One tryptophan stands apart at this binding site, because it sits in a loop while every other residue of the site belongs to a helix. It is part of our target, a bacterial protein of the carboxymuconolactone decarboxylase family, and facing it is a helical minibinder of 63 residues.

Here is the target: MTVDFTDQLDPTAKKEFHRRYYQSWSSFWKDLKYLLSNRSQIKTAMSSPQLNPAFRERLMLAVTEVNLCRYCRTFHVGQARQAGISIEEITVYLKGIIPVEVPDEQKLAVCYAKHWAETNSQPDPDYIDQVKETYGDDGFKAINMVLRMITMGNLLGNTWDYLLFKISFGQWGQ

And here is the starting binder: DDFFKFLRDESSFMFFFHLLMALIFAEDEDDEDKREYLEELIIHGLETGDEEYFFENFYKYFE

A model of the two together, with the target as the first chain:
């Protein structure tokens, strides 16, 4: 028998799902409970004069390009364009980089958003302190709420793609 | 299969997600005019399937 199993396609190595998704019901339930318990704070963040639509979309793009939710990417690229963000700036986010076009007063928060996502929502306390110092406690609460909202959306979208990936034996959900 | 293509459709996922968010906010909304705005928007979205109209008018709730 000359069949070499190392020459065959390894389904796990060839078709692995690599994006962050909800791996347990308890983590999903915790995020859902947070959403349901904090709807007024979410409304406040979405209505905040400090967090204009372009600023919110920058935060959301920065997080989305770490978590790689394809549904969220398509939607928020469109929302960012409507908010006046140039195609040049958006293209840099899609490479996983924070653009130099970000207004100076927003840079700390946008970099923080990327850091938030890279640490799986467990940011460095010193970074939290810098964001609070720059934007105040209310600004930090609003920024944090936007990051939590986009993260829940990213994880839900990726969880759906994970299910499609598993049902299709790796053919869908890429 | 058309069902599985529907499940993979990017715009359908975002539309469903936003319908859910609108329901969640309507449930918690104490101002009757604002609650009715969301409820009527949800009904319109479900009746027409007009996703772009839904997205545009959903975010006005926060303005």
């Amino acid at each position: 028998m000359t069949v070499d199993f190392t020459d065959q396609l390894d389904p796990t190595a060839k078709k692995e799902f690599h994006r962050r998704y909800y791996q347990s019901w308890s983590s999903f339930w915790k995020d859902l409970k947070y959403l349901l318990s904090n709807r007024s704070q979410i409304k406040t963040a979405m209505s905040s004069p400090q967090l204009n639509p372009a600023f919110r979309e920058r935060l959301m793009l920065a997080v989305t390009e770490v978590n790689l939710c394809r549904y969220c990417r398509t939607f928020h690229v469109g929302q960012a364009r409507q908010a006046g963000i140039s195609i040049e700036e958006i293209t840099v986010y899609l490479k996983g980089i924070i653009p130099v076009e970000v207004p100076d007063e927003q840079k700390l928060a946008v970099c923080y958003a990327k850091h938030w996502a890279e640490t799986n929502s467990q940011p460095d306390p010193d970074y939290i302190d810098q964001v609070k110092e720059t934007y105040g406690d209310d600004g930090f609460k609003a920024i944090n709420m936007v990051l939590r909202m986009i993260t829940m959306g990213n994880l839900l979208g990726n969880t759906w793609d994970y299910l499609l990936f598993k049902i299709s034996f790796g053919q869908w959900g890429q | 299969d058309d069902f599985f293509k529907f499940l993979r459709d990017e715009s359908s996922f975002m539309f469903f997600f936003h319908l859910l968010m609108a329901l969640i906010f309507a449930e918690d909304e104490d101002d009757e005019d604002k609650r009715e705005y969301l409820e009527e928007l949800i009904i319109h979205g479900l009746e027409t399937g007009d996703e772009e109209y839904f997205f545009e008018n959903f975010y006005k709730y926060f303005e």

The structures and binding effects that follow all come from prediction, and none has been measured.

That tryptophan is the target's Trp172, and the binder's first helix rests against it. The second helix runs past the target's Tyr71, Phe75 and Leu156 toward Arg39 and Lys43, while the fourth covers Met46 and shares Phe75. Each design edits the best design so far and is compared with it.

We begin with R8F, F13Q and M14G, which together are predicted to diminish binding sharply. The binder's Arg8 lies against the target's Trp172, its Phe13 against Tyr71, Leu156, Gly157 and Trp160, and its Met14 against Tyr71 and Phe75. The variant has no reliable placement on the target. Losing two large hydrophobic side chains is a plausible cause, but we cannot separate the three edits.

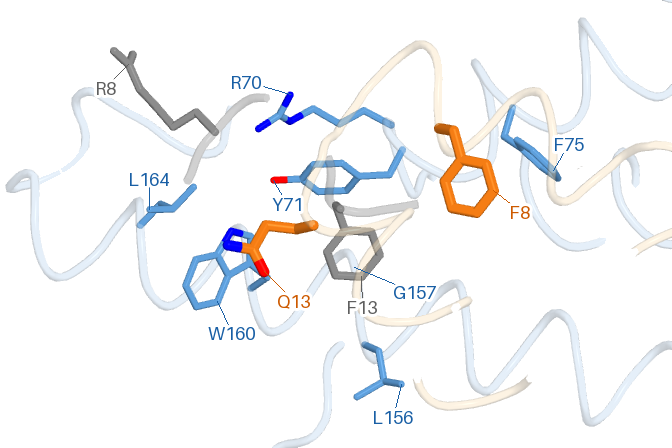
F13Q and R8F laid onto the earlier pose, with old side chains in gray, new ones in orange and target residues, including Tyr71, Leu156 and Trp160, in blue. In every panel, a dashed line is a polar contact in that particular model; a bond that most other predictions lack is treated as absent in the text.

With F4W and E10D, predicted binding is improved. In the first helix, the larger Trp4 keeps the target's Trp172 and also reaches Ile167. In the second, the shorter Asp10 retains the salt bridge to the target's Arg70, the packing on Tyr71 and the hydrogen bond to Thr74, and now packs against that threonine too. Either edit could be responsible, and both go forward.

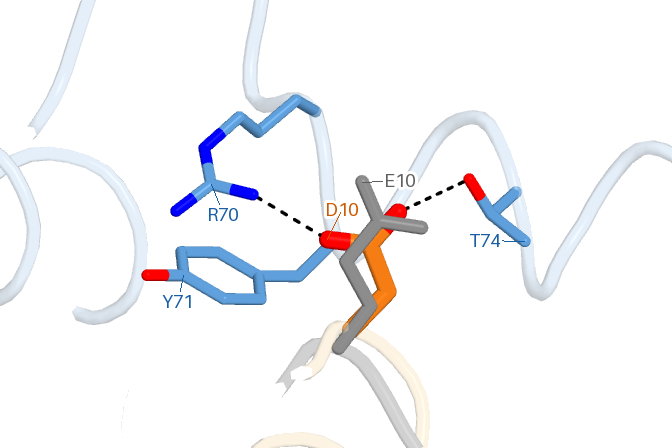
E10D beside the target's Arg70, Tyr71 and Thr74.

The pair D28Q and E29Q makes a much poorer predicted binder. Where the second helix gives way to a loop, the binder's Asp28 and Glu29 form salt bridges with the target's Arg39 and Lys43. Glutamine is polar but uncharged, and the model no longer settles on a pose, which suggests that this basic patch favors an acidic partner.

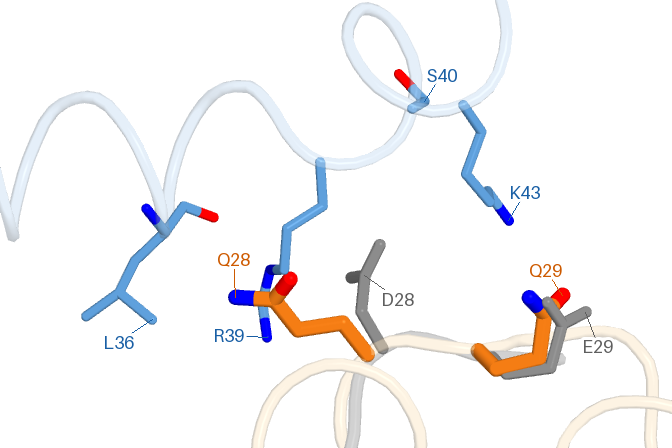
D28Q and E29Q laid onto the earlier pose, near the target's Arg39 and Lys43.

F25M is computed to be unfavorable. The ring of the binder's Phe25 spans the target's Arg39, Ile42 and Lys43, whereas methionine touches only Ile42. A few contacts appear elsewhere, but the binder's Ile24 and Glu27 lose a hydrogen bond and a salt bridge to the target's Arg39. The looser hold there may be the cost, and we keep phenylalanine.

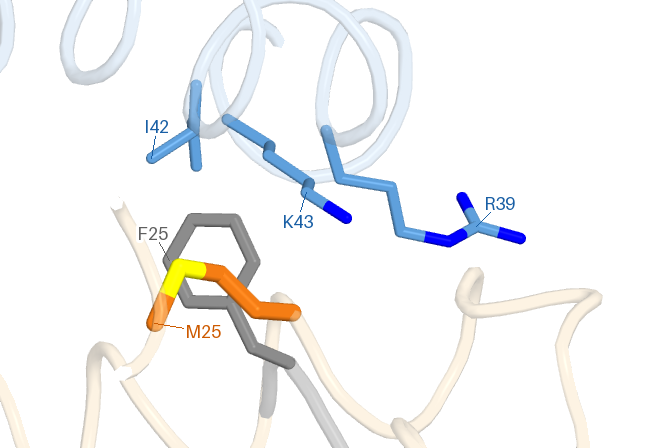
F25M with the target's Arg39, Ile42 and Lys43.

Next comes F17Y, and predicted binding is reduced. Like phenylalanine, this second-helix tyrosine packs on the target's Leu156, and it adds contact with Gly153 and a hydrogen bond to the backbone of Met149. Meanwhile the binder's Phe13 loses the target's Trp160. These contacts do not clearly explain the result, but they show that an extra hydrogen bond is no guarantee.

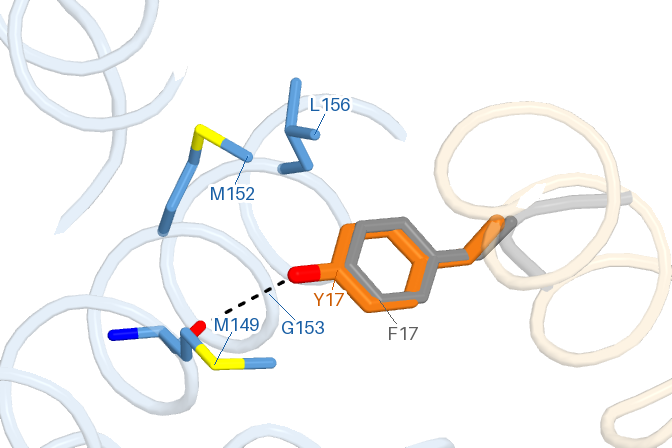
F17Y among the target's Met149, Met152, Gly153 and Leu156.

Combining H18L with D28E is predicted to diminish binding greatly. The binder's His18 packs on the target's Phe75, and its Asp28 pairs with Arg39. After the edits, no dependable pose emerges. The charge is preserved, so the trouble may be the longer acid, the loss of histidine's flat ring, or both.

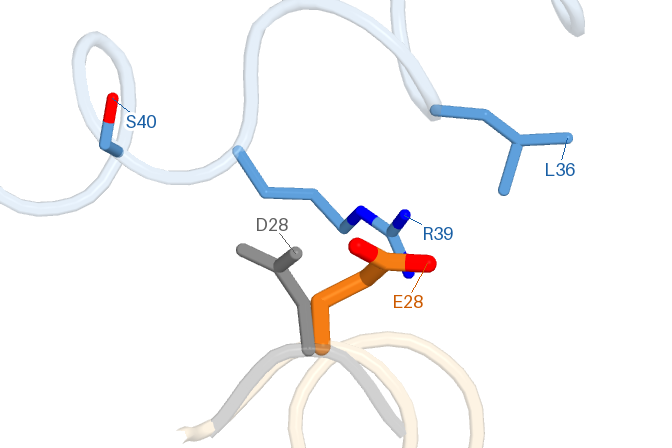
D28E laid onto the earlier pose, beside the target's Leu36, Arg39 and Ser40.

D10P gives a better predicted binder. Proline gives up aspartate's salt bridge to the target's Arg70 and its contacts with Thr74, leaving just the packing on Tyr71. Why might fewer contacts help? This position is at the beginning of the binder's second helix, where proline is often comfortable and may steady the backbone. Pro10 joins the best design so far.

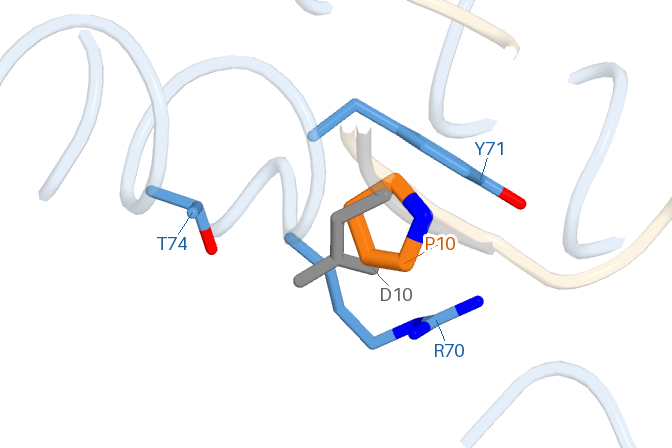
D10P facing the target's Arg70, Tyr71 and Thr74.

W4M together with F17Y is computed to be favorable. The binder's Met4 keeps the target's Trp172 but lets go of Ile167. Its Tyr17 packs on Gly153 as well as Leu156, this time without the hydrogen bond, and its Ile24 picks up Leu35. Tyrosine alone was unfavorable earlier, so either Met4 outweighs it or its effect depends on the background, which now includes Pro10. We carry both edits forward.

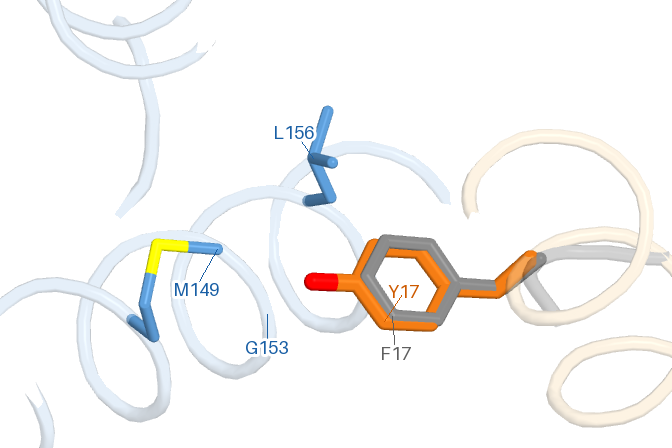
F17Y with the target's Met149, Gly153 and Leu156.

With M14N, predicted binding is greatly reduced. The binder's Met14 by now nestles against the target's Tyr71, Cys72 and Phe75, and with asparagine the complex cannot be modelled with confidence. Because this edit stands alone, it points directly at the position: a short polar amide seems a poor replacement for a flexible hydrophobic chain between aromatic rings.

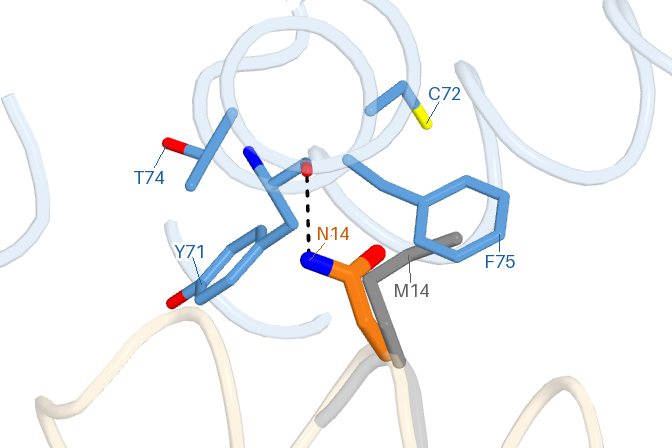
M14N laid onto the earlier pose, by the target's Tyr71, Cys72, Thr74 and Phe75.

M14N with M21I and E56K is also a far poorer predicted binder. The binder's Met21 normally touches the target's Leu35, while its Glu56, in the fourth helix, has no lasting target contact. The pose is again uncertain. Asn14 was enough to cause that alone, so we learn little about the other two edits.

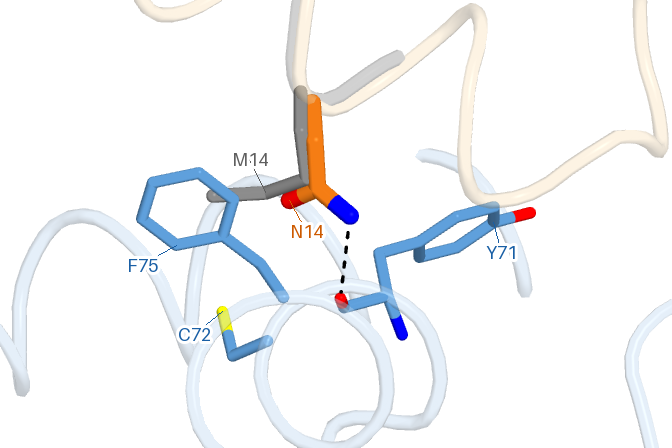
M14N laid onto the earlier pose, near the target's Tyr71, Cys72 and Phe75.

F13L and Y59F together are computed to be strongly unfavorable. Leucine removes the ring that spans the target's Tyr71, Leu156, Gly157 and Trp160. In the binder's fourth helix, phenylalanine removes the hydroxyl of a tyrosine lying on the target's Met46 and Phe75. Both edits look conservative, yet no convincing pose survives, and either could be the reason.

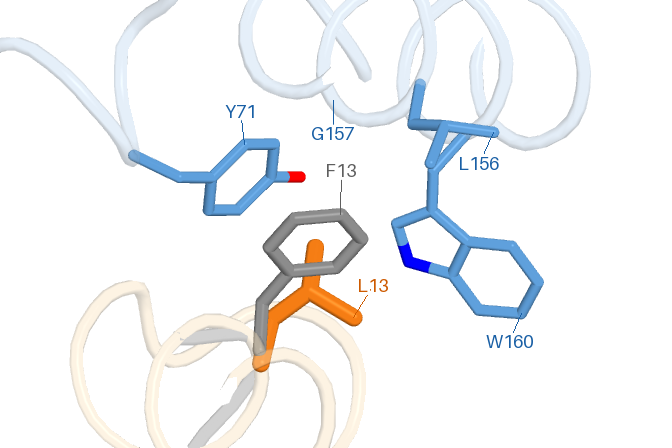
F13L laid onto the earlier pose, among the target's Tyr71, Leu156, Gly157 and Trp160.

On its own, M21I is predicted to diminish binding substantially. Methionine reaches from the binder's second helix to pack on the target's Leu35, while the shorter, branched isoleucine only grazes Leu35 and Met149. The binder's Arg8 also loses a backbone hydrogen bond to the target's Arg70. Reach, I would infer, matters here as well as hydrophobicity.

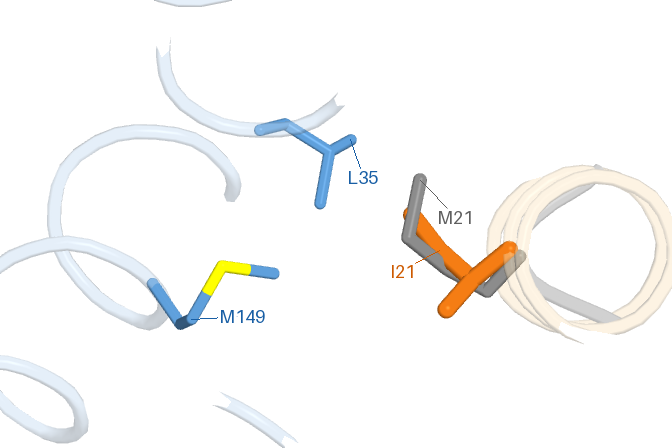
M21I beside the target's Leu35 and Met149.

For M14E with F62W, predicted binding is much reduced, and the binder's placement is unresolved. Glutamate brings a charge to the spot between the target's Tyr71, Cys72 and Phe75. Tryptophan enlarges the binder's Phe62, which packs on the target's Lys43 and Met46 and makes a backbone hydrogen bond to Ser47. The result fits a hydrophobic preference at position 14, though the bulkier ring may contribute.

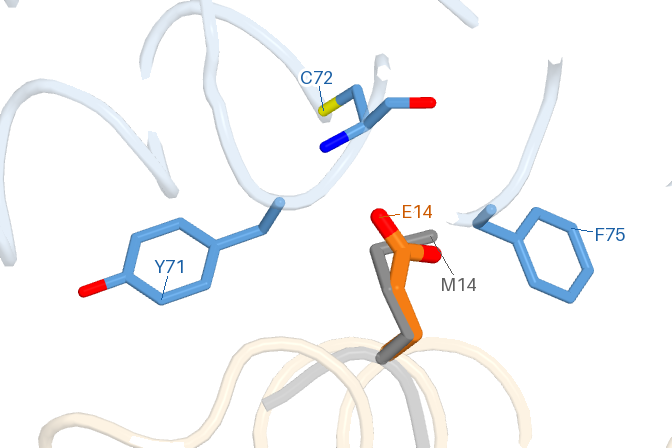
M14E laid onto the earlier pose, against the target's Tyr71, Cys72 and Phe75.

R8L and I24L yield a much poorer predicted binder. The binder's Arg8 packs on the target's Leu164 and Trp172, whereas Leu8 loses Trp172 and merely brushes Arg70, Tyr71 and Leu164. Leu24 keeps the target's Leu36 and the backbone hydrogen bond to Arg39, but stops packing on Leu35 and Arg39. The binder's Met21 loses the target's Leu35 too, so thinner packing at either end could be responsible.

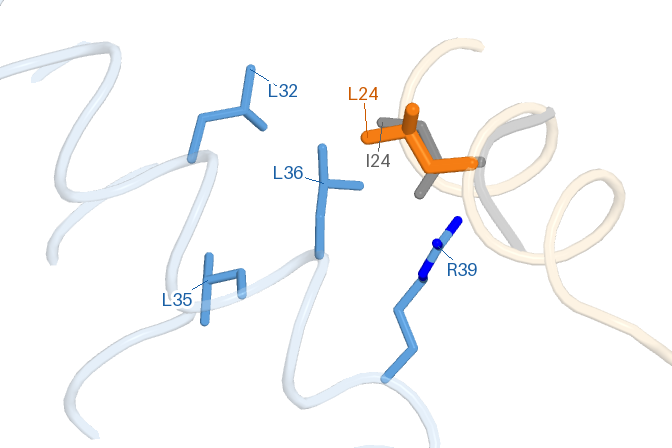
I24L with the target's Leu32, Leu35, Leu36 and Arg39.

F55L is computed to be highly unfavorable. From the binder's fourth helix, leucine still packs on the target's Phe75, and the only contact lost is the backbone hydrogen bond between the binder's Arg8 and the target's Arg70. That hardly explains so large an effect. Perhaps the aromatic ring fits better or supports the binder's own fold.

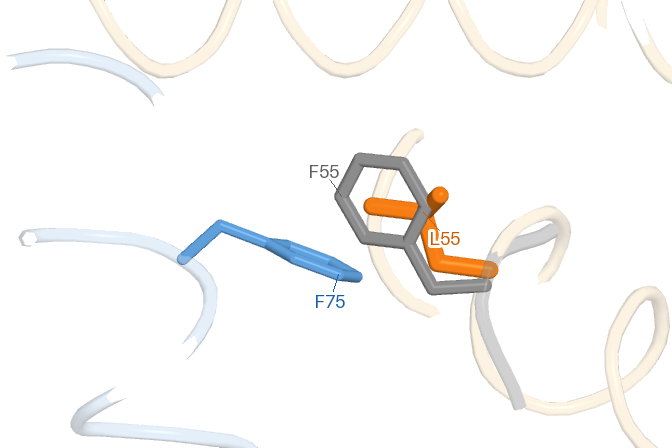
F55L next to the target's Phe75.

With P10E and E27Y, predicted binding is steeply reduced, and no trustworthy pose is found. The binder's Pro10, now resting on the target's Tyr71 and Thr74, reverts to glutamate, and its Glu27 surrenders the charge that pairs with Arg39. Both plausibly hurt, but their shares are unknown.

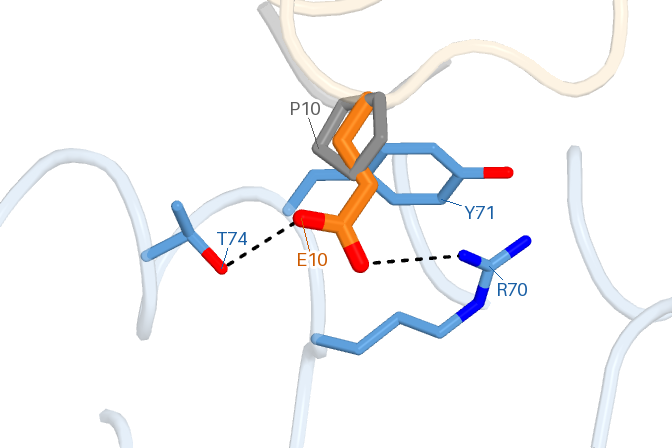
P10E laid onto the earlier pose, by the target's Arg70, Tyr71 and Thr74.

I24P is predicted to diminish binding severely. Proline keeps the target's Leu36 and the backbone hydrogen bond to Arg39, but drops the packing on Leu35 and Arg39. Other contacts shift as well, with the binder's Met21 trading the target's Leu35 for Met152. Unlike position 10, this one lies well into the helix, where proline probably distorts the backbone.

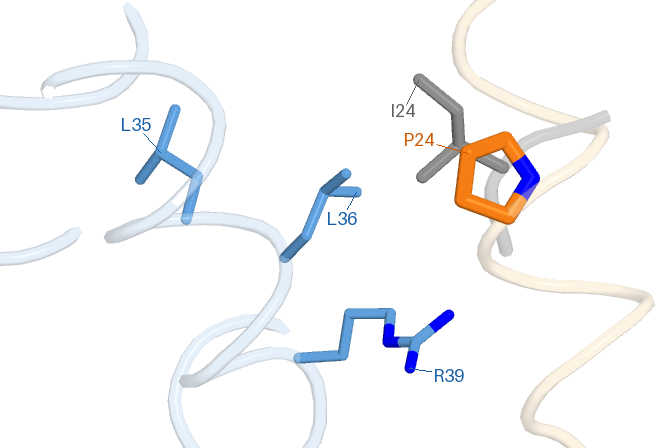
I24P near the target's Leu35, Leu36 and Arg39.

S11L, F25V and A26L, all in the second helix, are together predicted to boost binding. The binder's Leu11 only skims the target's Phe75, Val25 touches just Ile42, and Leu26, like the alanine before it, has no lasting target contact. The binder's Tyr17 gains the target's Met152 and a hydrogen bond to the Met149 backbone, and its Asp28 gains Ser40, while Arg8, Phe13 and Ile24 each lose a contact. Methionine at position 25 had the same lone partner and was unfavorable, so direct contacts do not account for this gain. All three edits are kept, with none singled out.

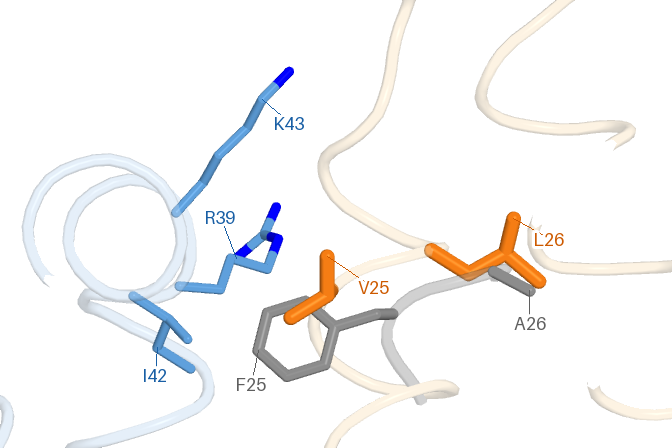
F25V and A26L near the target's Arg39, Ile42 and Lys43.

That design is the best overall, a far better predicted binder than the start, with a confidently modelled interface. It differs from the start by Met4, Pro10, Leu11, Tyr17, Val25 and Leu26.

Here is its sequence: DDFMKFLRDPLSFMFFYHLLMALIVLEDEDDEDKREYLEELIIHGLETGDEEYFFENFYKYFE

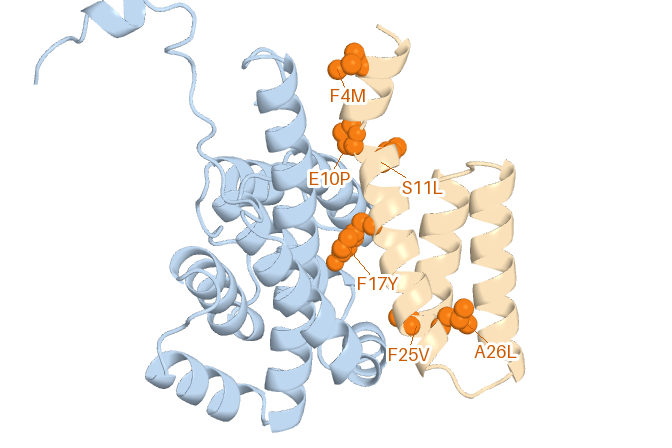
The whole final complex, with the target in pale blue, the binder in pale orange and side chains that differ from the start as orange spheres.

So what does this target want? The predictions favor a hydrophobic face along the binder's second helix, with Met14 against the target's Tyr71 and Phe75 and the long Met21 reaching Leu35. They also favor keeping the binder's Ile24 on Leu36 and its Phe55 on Phe75, and proline at position 10, where the helix begins.

On less direct evidence, they favor retaining the rings of the binder's Phe13, His18, Tyr59 and Phe62, its Met4 and Arg8 beside the target's Trp172, and its acids at 27 to 29 near Arg39 and Lys43. The binder's Tyr17 and Val25 are supported only in combination with other edits.

The predictions count against polar or charged side chains at binder position 14, a short branched one at 21, leucine at 55, proline at 24, and neutralizing the acids at 28 and 29 together.